# Substitutions in an antibody Fv against a gammaproteobacterial transcriptional regulator

The target was a transcriptional regulator from Gammaproteobacteria, possibly a single domain of it: MNAITKAIHIVGLSQLAKECGVTYQAVRKWERGRPPAERCRTIVRVVNERKPGALSLSDLRPDLWPAHEDEPREAA

The starting Fv, with its heavy chain (HC) and light chain (LC) each numbered sequentially: VH: EVQLVESGGGLVQPGGSLRLSCAASGFTVSNYSMHWVRQAPGKGLEWVASIRAFYGSTSYADSVKGRFTISADTSKNTAYLQMNSLRAEDTAVYYCARTRYTERGTVTIAYWGQGTLVTVSS VL: DIQMTQSPSSLSASVGDRVTITCRASQSVDSALAWYQQKPGKAPKLLIYSASNLQSGVPSRFSGSRSGTDFTLTISSLQPEDFATYYCQQNLWLPFTFGQGTKVEIK

Predicted structure:
Amino acid sequence: MNAITKAIHIVGLSQLAKECGVTYQAVRKWERGRPPAERCRTIVRVVNERKPGALSLSDLRPDLWPAHEDEPREAA
Amino acid sequence: EVQLVESGGGLVQPGGSLRLSCAASGFTVSNYSMHWVRQAPGKGLEWVASIRAFYGSTSYADSVKGRFTISADTSKNTAYLQMNSLRAEDTAVYYCARTRYTERGTVTIAYWGQGTLVTVSS
Amino acid sequence: DIQMTQSPSSLSASVGDRVTITCRASQSVDSALAWYQQKPGKAPKLLIYSASNLQSGVPSRFSGSRSGTDFTLTISSLQPEDFATYYCQQNLWLPFTFGQGTKVEIK
């Protein structure tokens, strides 16, 4: 499941579009491609307010945020 | 090593305010979910609030929403819980806690401070 | 919000007994369930994460299992140091929610 599809399932399509200040069609376009950089922090913020740890910036745009300290990973 | 030290607890009258601090060491506060969990005397655990400062995410239990504010100061590596309009039912030991990432994109509370007592009484 | 119903509220057992504590979620939490041990005057300690995974440093007599929305903590051979209160907690959705606790008393 790609990261935008996951965000839609957690937040809801209408609510995600509202939070990002865009149309639901724009969110569907991100699902087929990738979200613009300026929306990624909002997407991650609202997802994690519901389902903590579910999404990171690197999940949305690994070309912009390599997996590192913005993702809280530790072994048990 | 990861350490969490709470402070700021004490006796306060109903309607009063208090700010709790959670000084963190061994990690950068903004990189992890920080939580407050409270326990009334002789009662169970109740989640209160969380912050993921890097993303600006905050969340609150319904029982404290509008009265409590969680925040973090990265320069001091400290999380805070501002408690306003305090009530007798807010009387509890307040624990600061940090999560760690577990399988499949979930986080689990794995580190706890020793707690700080807040007593709301006339 | 997801309610966690824990049973029993308390139990008494002898050293060496097998102890079972159960927790039911009001809706699916997948395997995002943790078990904590708390001794009087102390902070909780993580025992089990993700329903069945043993936290580092926790004795192997502790184990966890899941069947749908029913979760079980088992202590295979109760030791004197296991006198404590045990809590389950779902960590899939905020707000995180805890069971009401199970106090384990040693005879």

All structures and changes in binding described here were predicted, not measured.

## HC S57→N + LC F96→Y

Relative to the parent, here the starting Fv, HC S57→N + LC F96→Y made a far poorer predicted binder. HC S57, in CDR-H2, had hydrogen-bonded to the backbone of target R45 and rested against target E49. LC F96, in CDR-L3, had packed against target P52. Both replacements were bulkier, but the mutant could not be placed reliably on the target, and neither could be blamed individually.

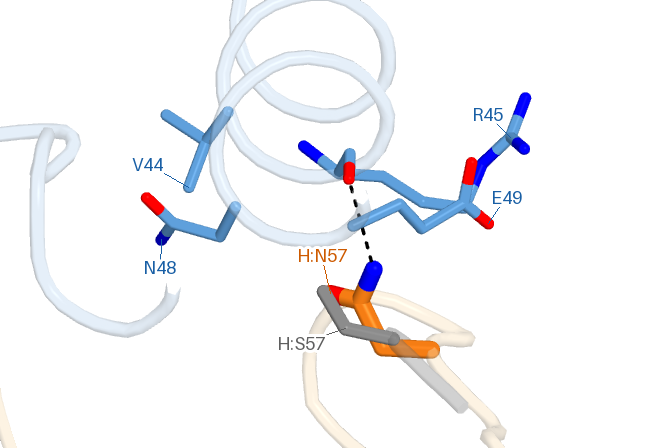
HC S57→N near target V44, R45, N48 and E49, with the old side chain gray, the new one orange and target residues blue. The close-ups each come from a single predicted structure, whose polar contacts are dashed; the text follows the consensus of the predictions, so the two can differ.

## HC R98→L + LC F96→Y

The HC R98→L + LC F96→Y mutant looked like a long step backward in predicted binding. HC R98, in CDR-H3, had formed a salt bridge with target E74, which leucine cannot make, while tyrosine added a hydroxyl to the ring facing target P52. No dependable binding geometry emerged. Sharing LC F96→Y with the previous mutant made that substitution a suspect, without isolating it.

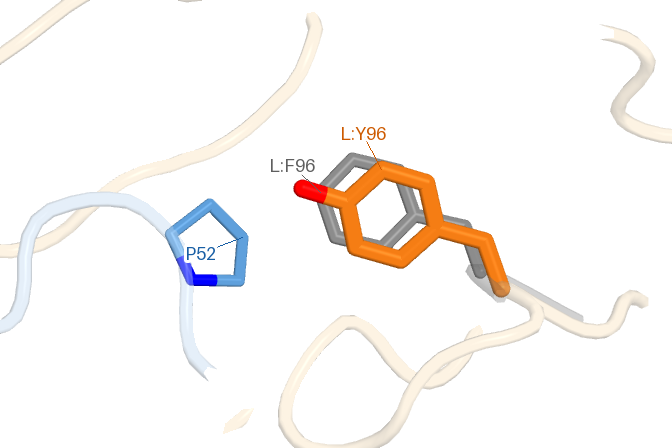
LC F96→Y beside target P52, with the mutant laid onto the parent's pose.

## HC N31→R + LC L92→W

HC N31→R + LC L92→W moved predicted binding up against the parent. In CDR-H1, HC N31 had only grazed target P72; the longer arginine packed against it and hydrogen-bonded to the backbone of target H68. In CDR-L3, LC W92 kept the leucine's contact with target K51 and added a hydrogen bond to it through its own backbone. Either gain might have offset HC F54 losing touch with target L57. Both substitutions entered the parent.

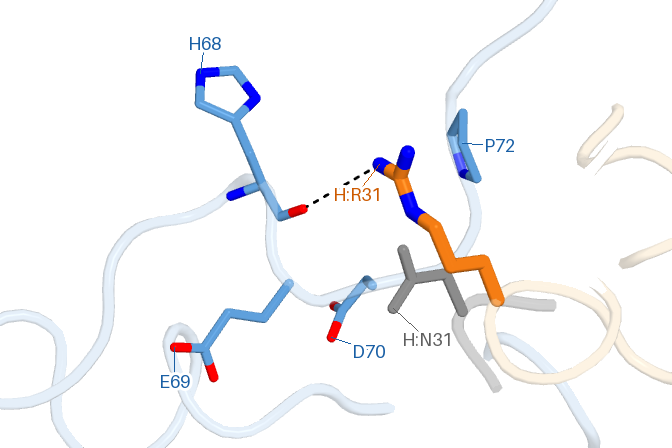
HC N31→R with target H68, E69, D70 and P72.

## HC S57→D

I'd call HC S57→D a heavy loser for predicted binding. The serine had hydrogen-bonded to the backbone of target R45 while tucked against N48 and E49 of the same helix. The mutant's placement was uncertain, but aspartate would bring extra bulk and a negative charge next to target E49. Since asparagine had also appeared in a much weaker mutant, the position may simply have needed a small side chain.

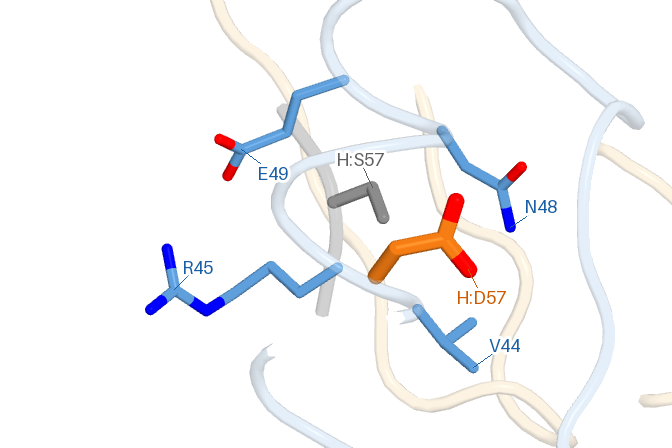
HC S57→D with target V44, R45, N48 and E49.

## LC F96→L

Against the target, LC F96→L made for a much worse predicted binder, with no trustworthy model of the complex. Flat aromatic rings pack well against prolines such as target P52, and the smaller, branched leucine probably could not substitute. Both tyrosine-containing mutants had fared badly too, so an aromatic ring alone might not have been enough.

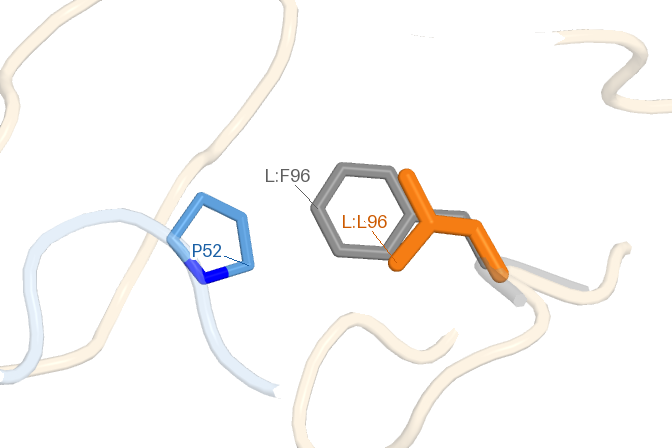
LC F96→L beside target P52, with the mutant laid onto the parent's pose.

## HC T58→R

HC T58→R came out as affinity-enhancing in the prediction and was carried forward. Both threonine and arginine hydrogen-bonded to target E49 through their backbone, and no new salt bridge appeared. Elsewhere, HC Y101 gained contact with target E71. A positive charge may have suited the acidic neighborhood, but the local contacts did not explain the improvement.

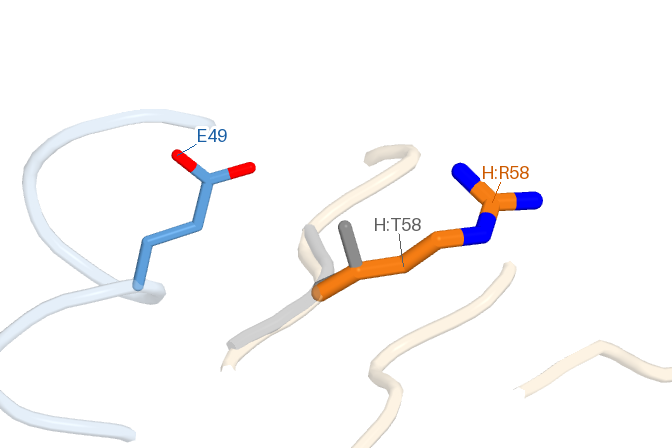
HC T58→R beside target E49.

## HC T102→S

Relative to the parent, HC T102→S made a far poorer predicted binder, whose position on the target was unresolved. This CDR-H3 threonine had held no consistent target contact, so the interface offered no explanation. Its branched side chain may have helped maintain the loop's shape.

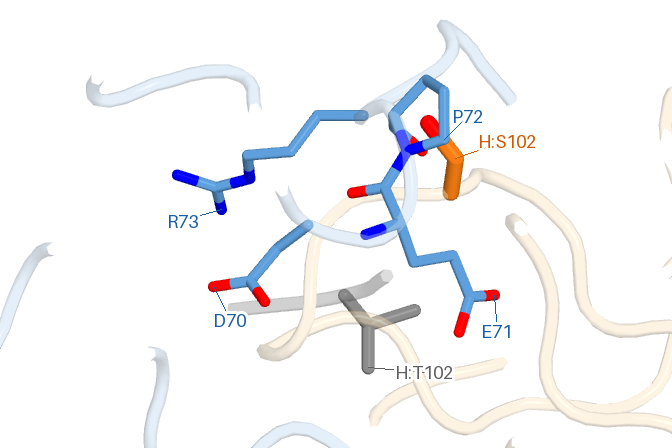
HC T102→S near target D70, E71, P72 and R73, with the mutant laid onto the parent's pose.

## HC Y55→F

Honestly, the HC Y55→F mutant looked like a major setback for predicted binding. The CDR-H2 tyrosine had packed against target V44, N48 and L57 and hydrogen-bonded to target D70. Phenylalanine kept the hydrophobic contacts with V44 and L57 but lost the other two partners, and HC S57 no longer packed against target E49. As only a hydroxyl had been removed, I inferred that it helped hold this loop between the target's helix and its acidic tail.

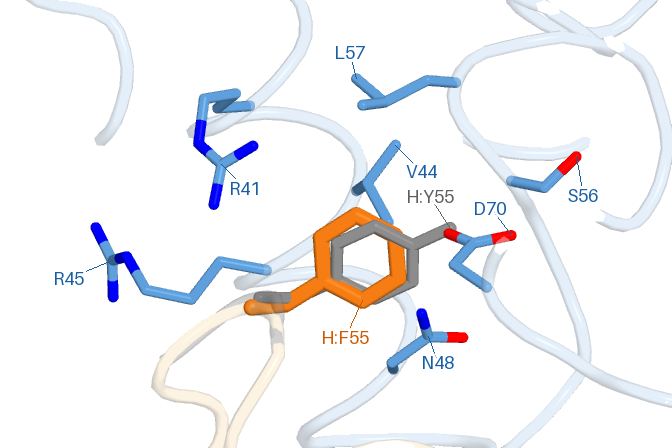
HC Y55→F with target R41, V44, R45, N48, S56, L57 and D70.

## HC S59→Y + HC G105→S

HC S59→Y + HC G105→S sent predicted binding sharply down and left the complex poorly defined. HC S59, in CDR-H2, had hydrogen-bonded to the backbone of target E49, and HC G105, in CDR-H3, had made a backbone-to-backbone hydrogen bond with target A54. Such close approaches can leave little room for larger residues, and glycine also permits unusual backbone angles. Either substitution could have been responsible.

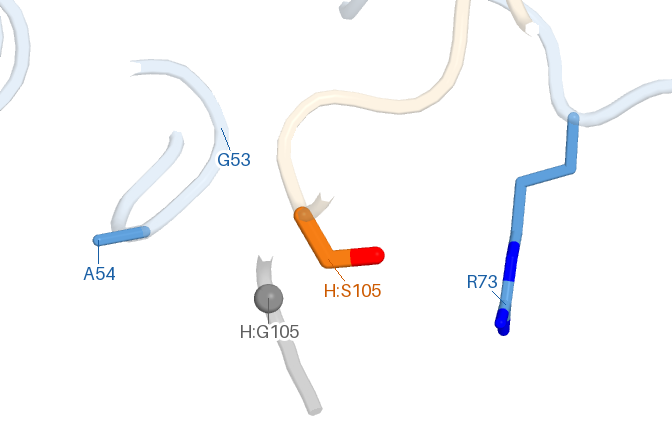
HC G105→S near target G53, A54 and R73, with the mutant laid onto the parent's pose.

## HC T99→H

I'd call HC T99→H a substantial loss for predicted binding. The threonine, near the base of CDR-H3, had only brushed target E71, too slight a contact to account for the drop. The histidine mutant yielded no reliable arrangement with the target; perhaps its ring disturbed the loop's own packing.

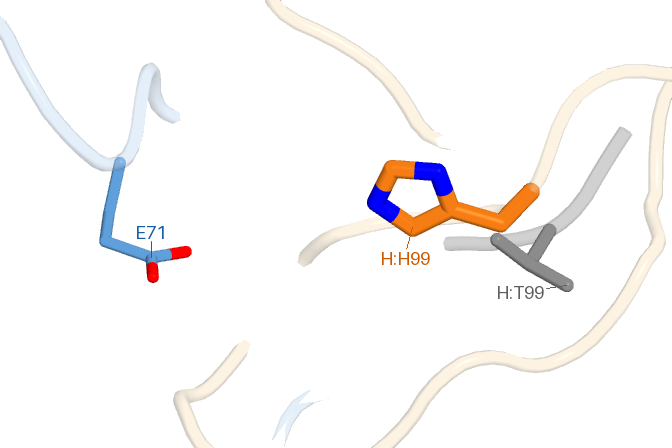
HC T99→H near target E71.

## HC R52→N

Against the target, HC R52→N made for an essentially unchanged predicted binder and was not kept. The CDR-H2 arginine had leaned on target E71 without forming a salt bridge, while the shorter asparagine just reached target D70. Despite the acidic surroundings, the positive charge here apparently contributed little.

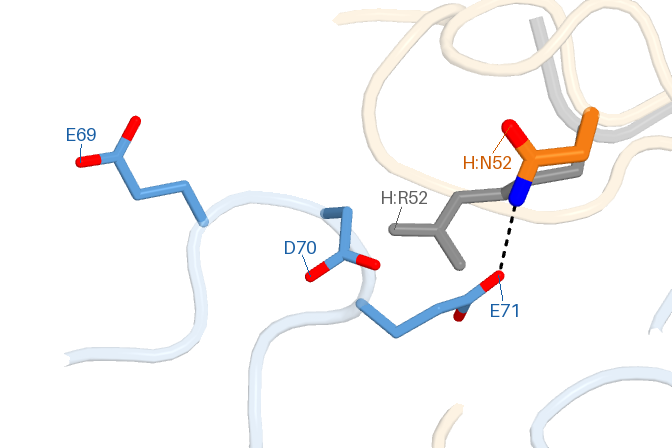
HC R52→N with target E69, D70 and E71.

## HC R31→S

HC R31→S was predicted to be affinity-lowering. Serine still packed against target P72 but lost the arginine's hydrogen bonds to the backbone of target H68 and D70. The LC W92 hydrogen bond to target K51 and LC L94 packing against target R50 also disappeared. This suggested that arginine's reach mattered, although it did not show how much of the earlier paired gain belonged to LC L92→W.

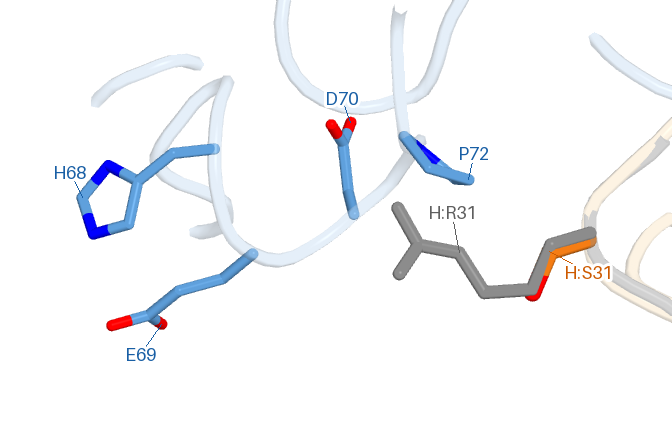
HC R31→S with target H68, E69, D70 and P72.

## HC R52→Y

Relative to the parent, HC R52→Y made a better predicted binder and was retained. Where arginine had touched target E71, tyrosine packed against target N48, P52 and P72. HC Y101 also gained contact with target E74. In exchange, HC R31 lost its hydrogen bond to target H68, and HC Y32 lost both its packing against target P72 and its hydrogen bond to target E74. A broad ring against the prolines plausibly supplied something that neither arginine nor asparagine had.

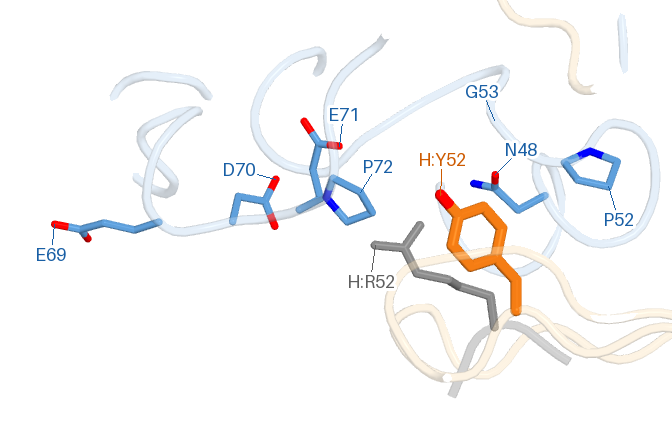
HC R52→Y with target N48, P52, G53, E69, D70, E71 and P72.

## HC Y101→K + LC W93→Y

The HC Y101→K + LC W93→Y mutant looked like an improvement in predicted binding and became the parent. In CDR-H3, HC Y101 had packed against target G53, P72, R73 and E74, whereas lysine only skimmed target A75. In CDR-L3, LC Y93 kept the tryptophan's contacts with target I10, R50 and K51. HC T102 newly met target G53, and LC W92 lost its hydrogen bond to target K51. These contacts did not readily explain the gain, and neither substitution was tested alone.

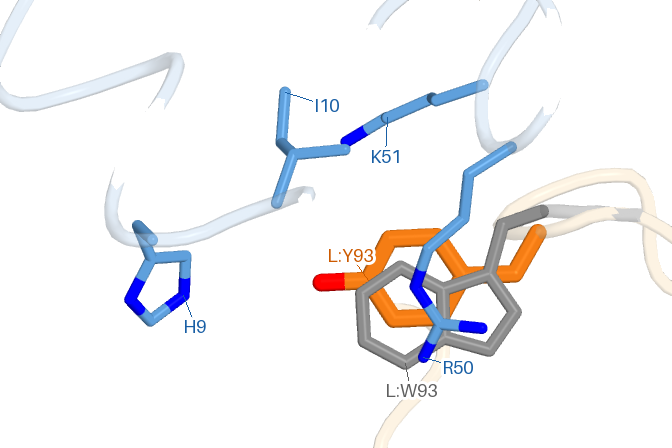
LC W93→Y with target H9, I10, R50 and K51.

## HC E103→Q

HC E103→Q took predicted binding far below the parent's. The CDR-H3 glutamate had made only glancing contact with target E74 and A75, and glutamine just as lightly touched target A76. So small a shift did not explain the loss, though the charge may have supported the loop's conformation.

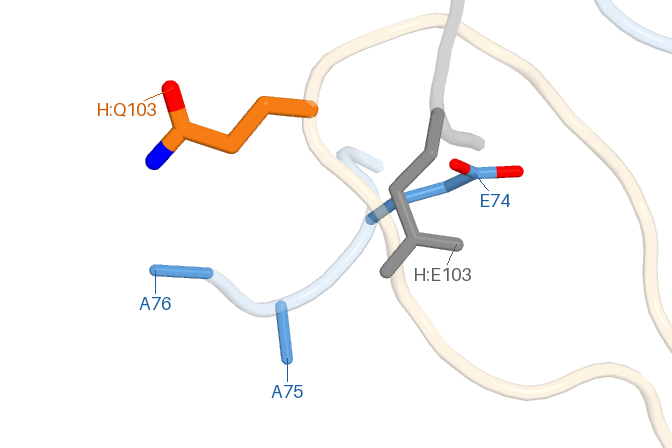
HC E103→Q near target E74, A75 and A76, with the parent laid onto the mutant's pose.

## The resulting Fv and what the predictions favored

The best design carried HC N31→R + HC R52→Y + HC T58→R + HC Y101→K + LC L92→W + LC W93→Y. It was predicted to bind far better than the starting Fv, with a confidently modelled interface.

Its sequence was: VH: EVQLVESGGGLVQPGGSLRLSCAASGFTVSRYSMHWVRQAPGKGLEWVASIYAFYGSRSYADSVKGRFTISADTSKNTAYLQMNSLRAEDTAVYYCARTRKTERGTVTIAYWGQGTLVTVSS VL: DIQMTQSPSSLSASVGDRVTITCRASQSVDSALAWYQQKPGKAPKLLIYSASNLQSGVPSRFSGSRSGTDFTLTISSLQPEDFATYYCQQNWYLPFTFGQGTKVEIK

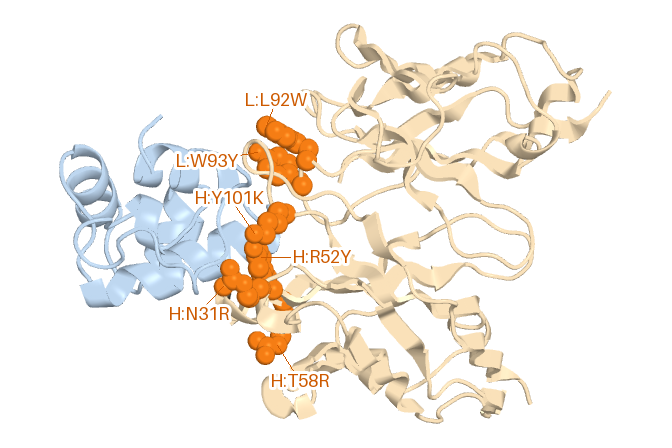
The final complex, with the target pale blue, the binder pale orange and side chains that differ from the start as orange spheres.

CDR-H2 carried much of the interface. The predictions favored tyrosine at HC 52, against target N48, P52 and P72, and at HC 55, which packed against target V44 and N48 and now hydrogen-bonded to target E71. Small serines at HC 57 and 59 bonded to the target helix's backbone, with arginine preferred to threonine between them. At HC 31, they favored a long hydrogen-bond donor, with arginine reaching the backbone of target E69 and D70.

On the light chain, the favored design placed aromatic residues at LC 92 and 93 against target K51, the latter also meeting target I10 and R50. LC L94 and HC V107 covered target P52 with hydrophobic side chains, while CDR-H3 held target E74 and A75 through backbone hydrogen bonds.

The predictions argued against aspartate at HC 57, removing the HC Y55 hydroxyl, shortening HC R31 or replacing LC F96. Changes at HC R98, S59 and G105 were disfavored only within pairs. HC T99, T102 and E103 were best left alone: each had little or no target contact when tested, yet substituting it cut predicted binding sharply.